# A minibinder against 1-deoxy-D-xylulose-5-phosphate synthase

The starting design is an 80-residue minibinder that lays one strand and one helix against its target, 1-deoxy-D-xylulose-5-phosphate synthase. All structures and binding outcomes here are computational predictions, not measured results.

Target: MSKYSDKYLISEWRTAPKRAIRDGVGEALVKIGEDERVVVLSADLAGSTRVDKFAETFPDRFFELGVAEQNMAGVAAGVAFTGLIPFMASYAAFSPGRNWEQIRISIALSKANVKIIGSHGGVATGKNGPSHQGTEDIALTRVLPNMTVLTPADATQCQTMIEAAYKLVGPVYIRTARPETPNFTKKYDFDWEN

Starting design: MKTIRFEFDRNGKKFYIDATLYDADDDDDDDDVIVVVAITDADDDAELVKFPLPAGGMSPEEIVELGVRIAIKLFKILTR

Here is the predicted structure of the unmutated complex.
């Protein structure tokens, strides 16, 4: 048995409980939200993106913009330049799908310290059909300068990667997903050097 | 260019929230209006924050209302 698997995988992964990747979002945001610099912006989808737990815990640092992903990107960039750490959240089909130009100009090119959560990414969105399947989000974000792109494998890794994104200075995109899948990774401190 | 200014007092200091409407063409009313919101300290003109709000299919009044609402909440965070 390799030492690598002991560090990152649970010992009984074949029978691991199922959790949705997006379920890691709320717990991680509340944890890092103890830092008063962390703020969260939502475009009308707080429950579905699982940022509502942050909104309930730290309502004075939660911004609901309504269905306005383009404006959310602009606000997040401005907020980042004050020294705060904004996390912005919507479905991947809308952010980066709807607001790609604003992300490119206001966040990526400017190296803004903005963390972008794109929920319901990939074909595993299931119930919402093709119009909500955010299959292009990885391509759209990987072409952007200065952007770090993270694709957590399960809810536990989602928590790990959100905490890692919080520590990194610079723009980060984090894809999450709705369906429950086996939760098989261990919590660890993400090493940006690897 | 049109600026709407709001004045706020906090802890004996005065601050401005400015919403400035920029029109790419002064002689029409098309959808390329941009609003820029800024918060400044009235005593030394220090800019606490600035952010753009592209039109995105919203009326200028709707963009300004959104921007001011965000700015007031952000002002409370930045001046704590």
């Amino acid at each position: 048995m390799s030492k690598y698997s002991d560090k990152y995988l649970i010992s009984e992964w074949r029978t691991a409980p199922k959790r949705a990747i997006r379920d890691g979002v709320g717990e991680a945001l509340v944890k890092i939200g103890e830092d008063e610099r962390v703020v969260v912006l939502s475009a009308d989808l707080a429950g579905s993106t699982r940022v509502d737990k942050f909104a309930e815990t730290f309502p004075d640092r939660f911004f609901e913009l309504g269905v306005a992903e383009q404006n959310m990107a602009g606000v997040a960039a401005g907020v980042a330049f004050t020294g705060l750490i904004p996390f912005m959240a919507s479905y991947a089909a809308f952010s980066p799908g709807r607001n790609w130009e604003q992300i490119r100009i206001s966040i990526a090119l400017s190296k803004a310290n903005v963390k972008i959560i794109g929920s319901h990414g990939g074909v595993a969105t299931g119930k919402n059909g093709p119009s909500h399947q955010g299959t292009e989000d990885i391509a759209l974000t990987r072409v952007l300068p200065n952007m770090t792109v993270l694709t957590p494998a399960d809810a536990t890794q989602c928590q790990t990667m959100i905490e890692a994104a919080y520590k990194l200075v610079g723009p980060v995109y984090i894809r999450t997903a709705r369906p429950e899948t086996p939760n098989f990774t261990k919590k660890y401190d993400f090493d940006w050097e690897n | 260019m049109k600026t709407i200014r709001f004045e706020f007092d906090r802890n004996g200091k005065k601050f401005y929230i400015d919403a400035t409407l920029y029109d790419a063409d002064d002689d029409d009313d098309d959808d390329d209006v941009i609003v820029v919101v800024a918060i400044t300290d009235a005593d030394d003109d220090a800019e606490l924050v600035k952010f753009p709000l592209p039109a995105g299919g919203m009326s200028p009044e709707e963009i300004v209302e959104l921007g001011v609402r965000i700015a007031i909440k952000l002002f409370k965070i930045l001046t704590r």

Along the binder's fourth strand, V49 and F51 through P54 follow a target helix from T82 to Q70. On the binder's helix, I70, L74, I77 and L78 cover a largely nonpolar target patch including F63, L65, V75, V79 and L84. Binder R69 and K73 hydrogen-bond to the target's backbone.

Each step changes the working design, the best predicted binder so far, and is judged against it.

## Step 1: L78F

Q: Binder L78 rests on target T82 and L84. What does phenylalanine do here?

A: The variant is expected to be a weaker binder, so leucine stays. The model cannot place it reliably, perhaps because the ring is too bulky.

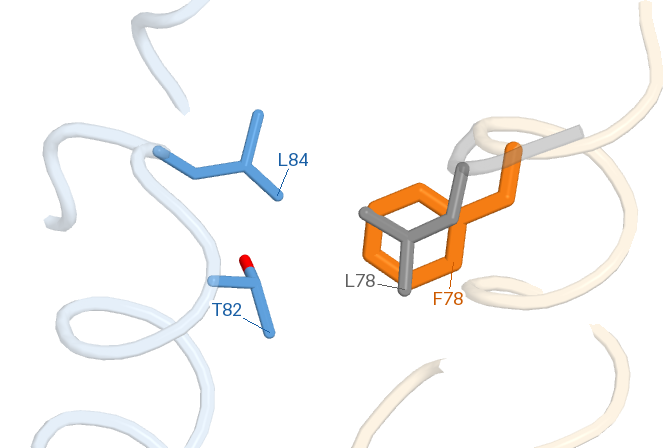
L78F with target T82 and L84, the old side chain in gray, the new in orange and target residues in blue. Throughout, dashed lines are the polar contacts of just the one model drawn; only those that persist from model to model count as bonds in the text.

## Step 2: F51M and L78E

Q: Binder F51 touches target V75, and L78 touches target T82 and L84. How do methionine and glutamate fare?

A: By the model, binding is far less likely, and no clear pose emerges. Burying a charge beside target L84 may be costly, though the lost ring could also matter.

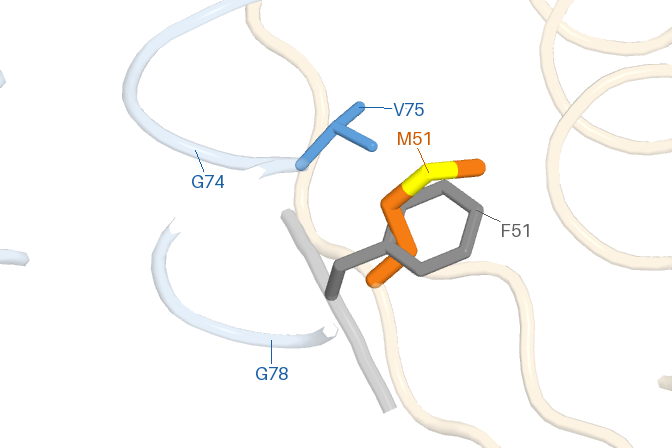
F51M overlaid on the earlier pose, with target G74, V75 and G78.

## Step 3: M1G and T20D

Q: Neither M1, at the binder's tip, nor T20, in its second strand, keeps contact with the target. Does changing them matter?

A: The result is expected to be a stronger binder and becomes the working design. Neither new residue holds a target contact, so the interface does not explain the gain.

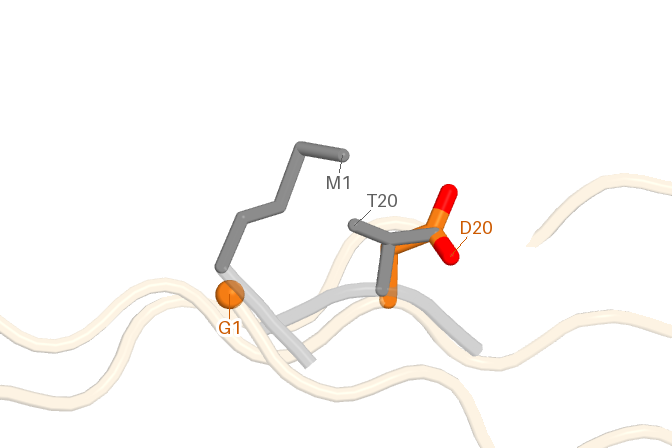
M1G and T20D, with no target residue near enough to draw.

## Step 4: L53N and K73H

Q: Binder L53 lies against target N71. K73 hydrogen-bonds to the backbone of target P59 and F62 while leaning on D60 and F63. What follows from asparagine and histidine?

A: A much weaker binder is expected, with no dependable placement. Histidine may not reach the backbone oxygens as lysine does, but L53N could share the blame.

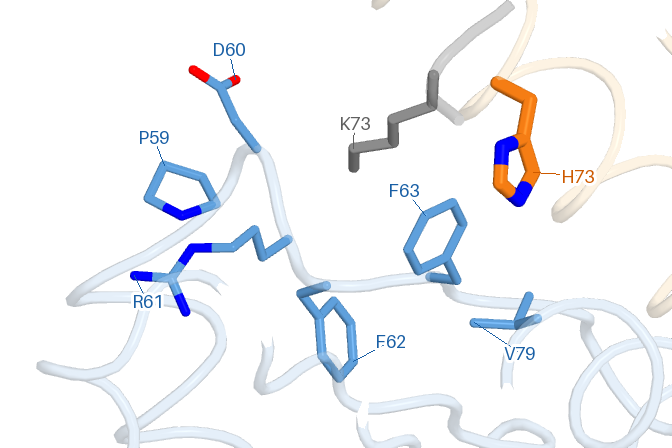
K73H overlaid on the earlier pose, with target P59 through F63 and V79.

## Step 5: A55L and R80W

Q: Binder loop residue A55 grazes target N71. In the working design, terminal R80 lies near target R61 and makes a salt bridge and a backbone hydrogen bond with target E36. What about leucine and tryptophan?

A: The model finds this pair far less likely to bind and leaves its position uncertain. Tryptophan cannot form the salt bridge, and leucine may crowd the loop.

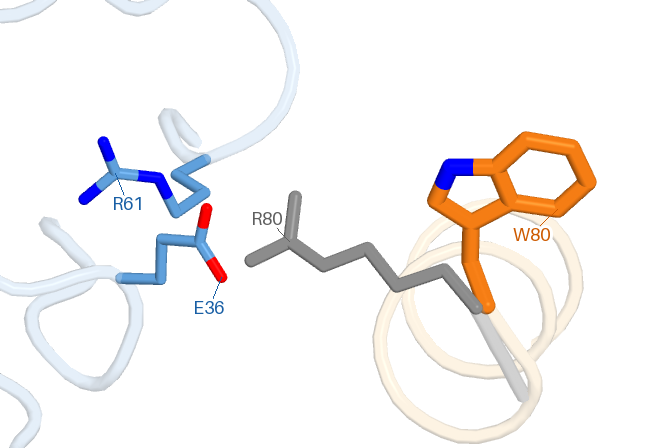
R80W with target E36 and R61.

## Step 6: K73G and R80E

Q: Binder K73 holds the backbone of target P59 and F62, and R80 pairs with target E36. Suppose they become glycine and glutamate?

A: Predicted binding is far weaker, without a trustworthy pose. Glycine removes the bonding side chain, while glutamate could repel target E36. Either might be responsible.

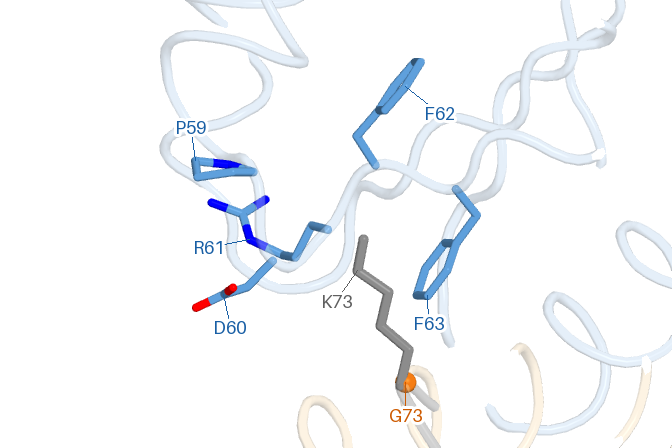
K73G with target P59 through F63.

## Step 7: K73T

Q: What if binder K73, with its bonds to target P59 and F62, changes alone to threonine?

A: This variant is much less likely to bind, by the model, and finds no convincing position. The loss is now traceable to K73, suggesting that its long reach and charged tip suit those backbone oxygens.

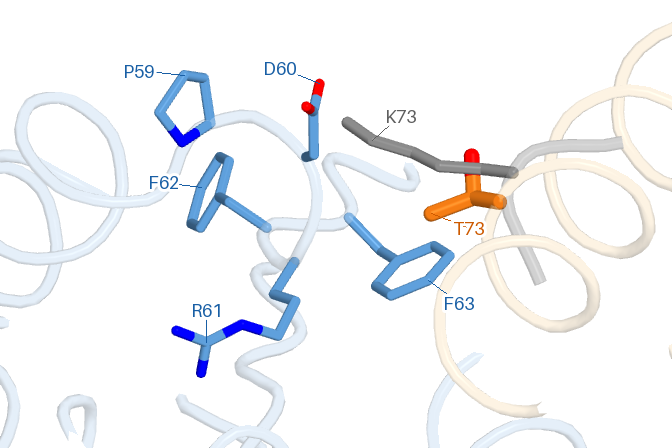
K73T overlaid on the earlier pose, with target P59 through F63.

## Step 8: L48I and L53K

Q: On the binder's fourth strand, L48 brushes target T82 and L53 meets target N71. How do isoleucine and lysine compare?

A: They are expected to make a far weaker binder, whose placement is unresolved. Lysine may pack poorly where leucine sits, although its effect cannot be separated from L48I.

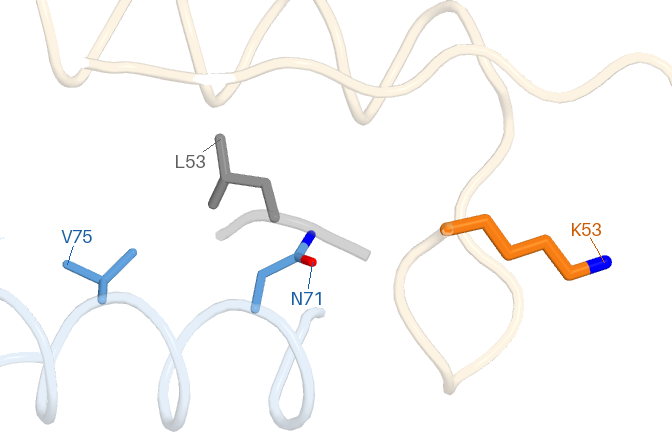
L53K overlaid on the earlier pose, with target N71 and V75.

## Step 9: L74Y

Q: Binder L74 nestles against target F63 and V79. What happens with tyrosine?

A: Binding becomes far less likely in the model, which offers no reliable arrangement. A large ring ending in a polar hydroxyl probably suits this greasy patch poorly.

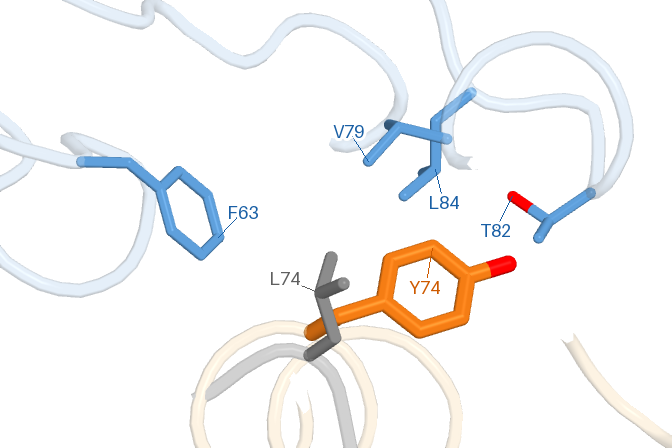
L74Y overlaid on the earlier pose, with target F63, V79, T82 and L84.

## Step 10: L53I and R80K

Q: Binder L53 contacts target N71, and R80 engages target E36. What comes of swapping each for a close relative?

A: The expectation is a much weaker binder, and its pose is in doubt. Nonpolar character and charge are preserved, so side-chain shape seems to matter at one or both positions.

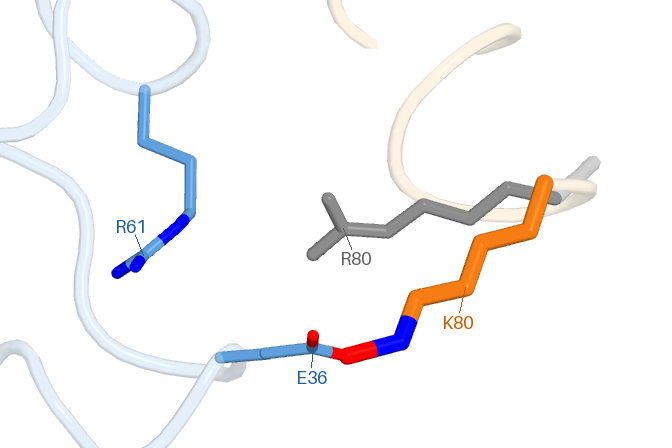
R80K with target E36 and R61.

## Step 11: L66R

Q: L66, on the binder's helix, touches target L65. How does arginine fare?

A: It is less likely to bind, by the model, and is set aside. R66 hydrogen-bonds to target N71, but the contact with target L65 goes, as does binder P54's packing against target Q70 and N71. The new bond apparently does not repay the disturbance.

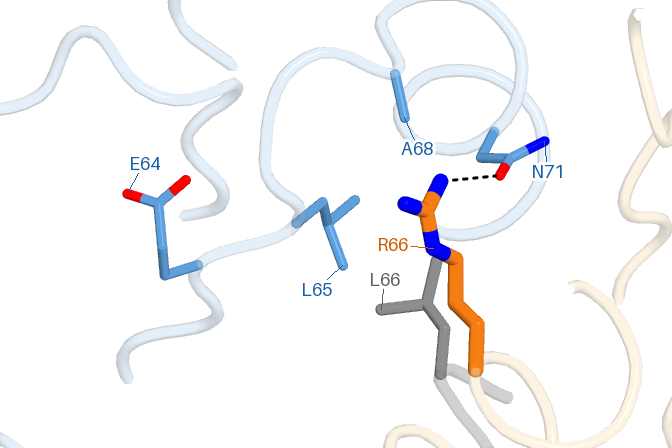
L66R with target E64, L65, A68 and N71.

## Step 12: F51Y and L78F

Q: Binder F51 sits on target V75, and L78 on target T82 and L84. What do tyrosine and phenylalanine do together?

A: A far weaker binder is predicted, with no settled pose. L78F alone costs less in step 1, hinting that the added hydroxyl hurts too, though the working design has since changed.

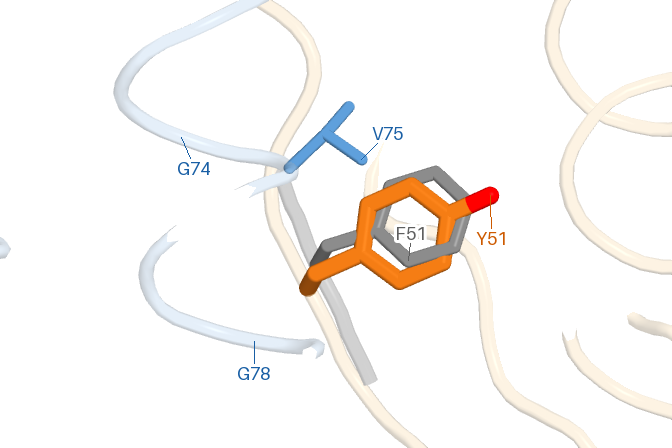
F51Y overlaid on the earlier pose, with target G74, V75 and G78.

## Step 13: L53S and K73I

Q: Binder L53 meets target N71, and K73 bonds to target P59 and F62. What about serine and isoleucine?

A: The model rates binding much less likely and cannot position the variant with confidence. Isoleucine's side chain cannot make lysine's hydrogen bonds, which fits step 7, and serine may give up packing as well.

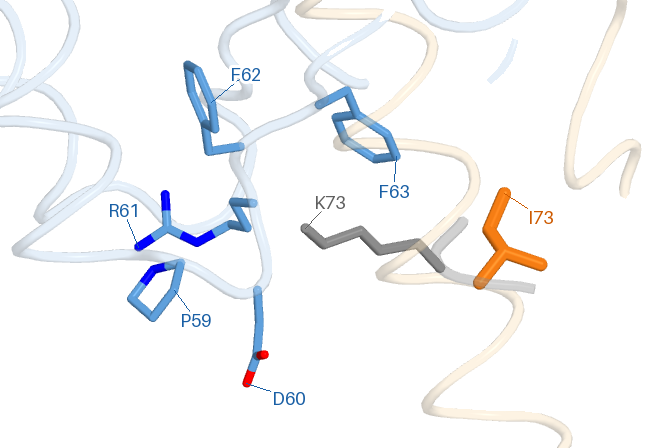
K73I overlaid on the earlier pose, with target P59 through F63.

## Step 14: P54M

Q: Binder P54 presses on target Q70 and N71, with a backbone hydrogen bond to the latter. What does methionine bring?

A: The variant is expected to be a stronger binder and is carried forward. M54 keeps the hydrogen bond but not proline's packing, so contacts alone do not explain the gain. Removing proline's rigid ring may let the strand relax.

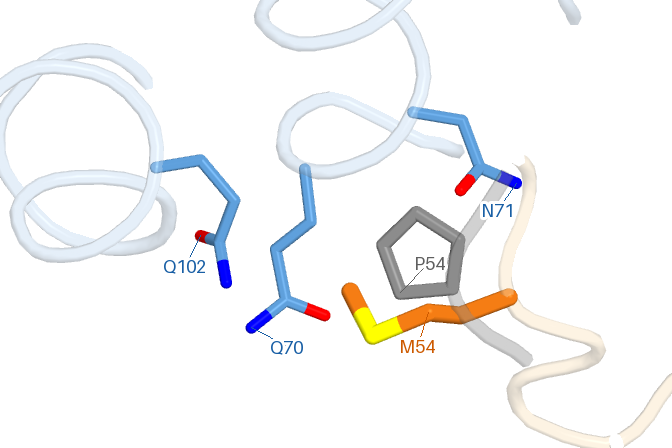
P54M with target Q70, N71 and Q102.

## Step 15: L74F

Q: Binder L74 lies on target F63 and V79. How does phenylalanine compare?

A: By the model it is less likely to bind, so leucine remains. F74 additionally reaches target V75 and L84, but binder I70 loses target F63 and V75. The ring seems to displace its neighbor, and tyrosine's hydroxyl may add a further cost in step 9.

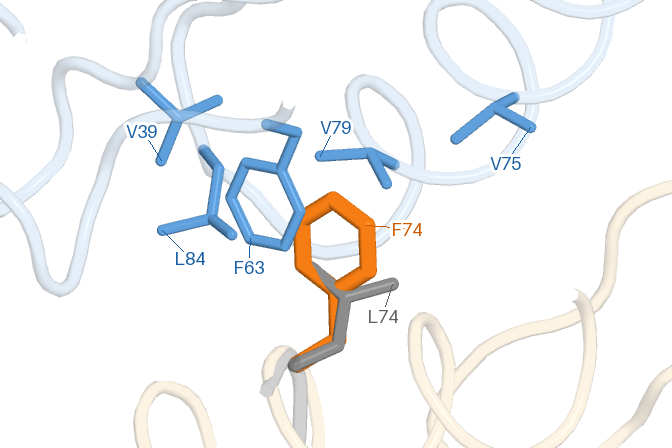
L74F with target V39, F63, V75, V79 and L84.

## Step 16: I34R and I63L

Q: I34, in the binder's third strand, has no lasting target contact, and I63, on its helix, only skims target N71. What follows from arginine and leucine?

A: The pair is more likely to bind, by the model, and both changes join the working design. R34 holds no target contact and L63 still just skims target N71, leaving the cause unclear.

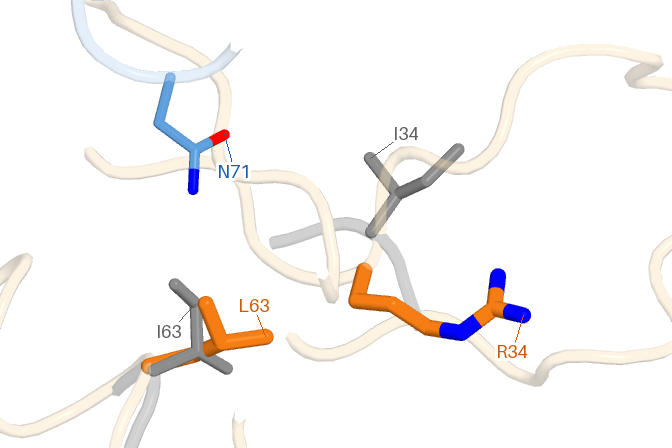
I63L and I34R, with target N71.

## Step 17: N11R and I72E

Q: Binder N11, in a loop, and I72, on the helix, make no consistent target contact. What if both become charged?

A: Expected binding is about the same, and the working design stands. Neither new residue engages the target, which may be why the pair is tolerated.

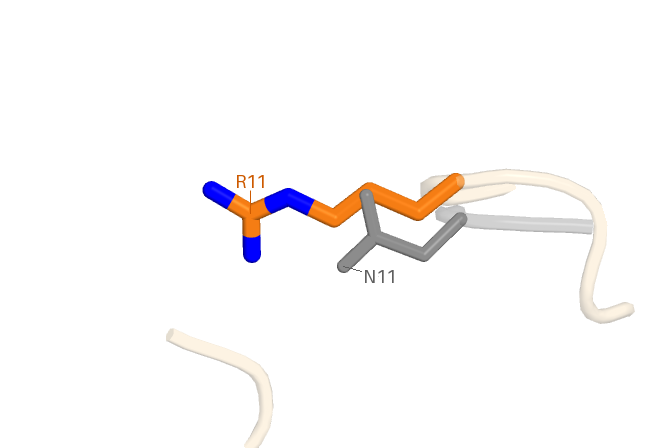
N11R, with no target residue near enough to draw.

## Step 18: D25Y and I39A

Q: Binder D25, in a loop, and I39, in the third strand, also lack regular target contact. How do tyrosine and alanine fare?

A: This is expected to be a far weaker binder, and it is dropped. The new residues do not engage the target either, so contacts give no explanation. One possibility is that alanine loosens the binder's own fold.

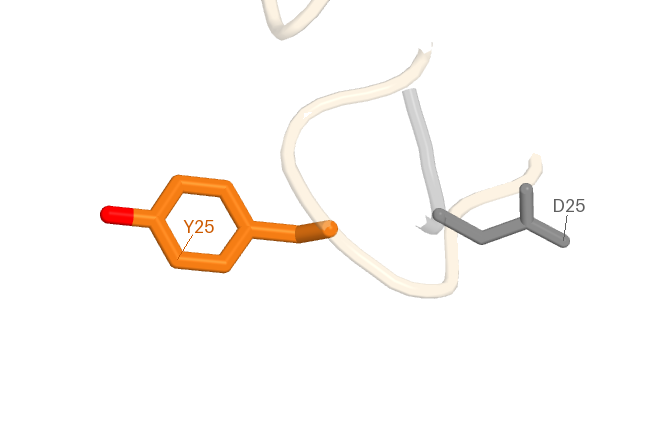
D25Y, with no target residue near enough to draw.

## The resulting design

The best design overall carries M1G, T20D, I34R, P54M and I63L, and is expected to be a far stronger binder than the start. Its interface is confidently modelled, with binder M54 now also resting on target Q102.

Final design: GKTIRFEFDRNGKKFYIDADLYDADDDDDDDDVRVVVAITDADDDAELVKFPLMAGGMSPEELVELGVRIAIKLFKILTR

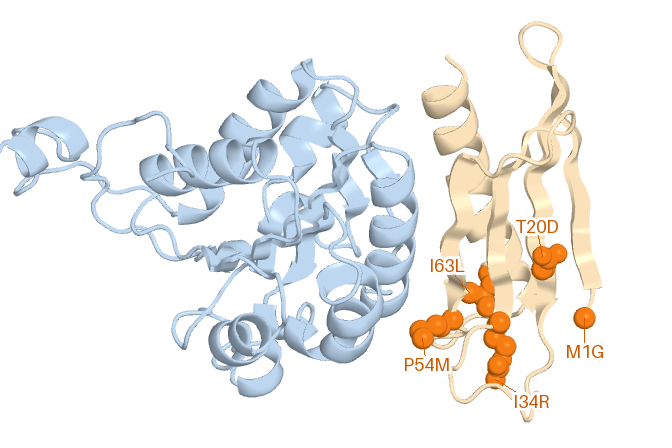
The whole final complex, with the target pale blue, the binder pale orange and side chains that differ from the start as orange spheres.

## What this target wants

The predictions favor aliphatic side chains at binder I70, L74, I77 and L78, covering the target patch around F63, V79 and L84. Beside them, they favor lysine at binder position 73 to reach the backbone of target P59 and F62. The best design also keeps R69 bonded to the backbone of target E64, and R80 paired with target E36.

Along the binder's strand, the model prefers methionine to proline at 54 and appears to favor nonpolar F51 and L53, although these two, like R80, are only changed in pairs.

The predictions argue against aromatic rings at binder 74 or 78, arginine at 66, and shorter substitutes for K73. Changes away from the interface can move predicted binding either way, so they cannot be assumed harmless.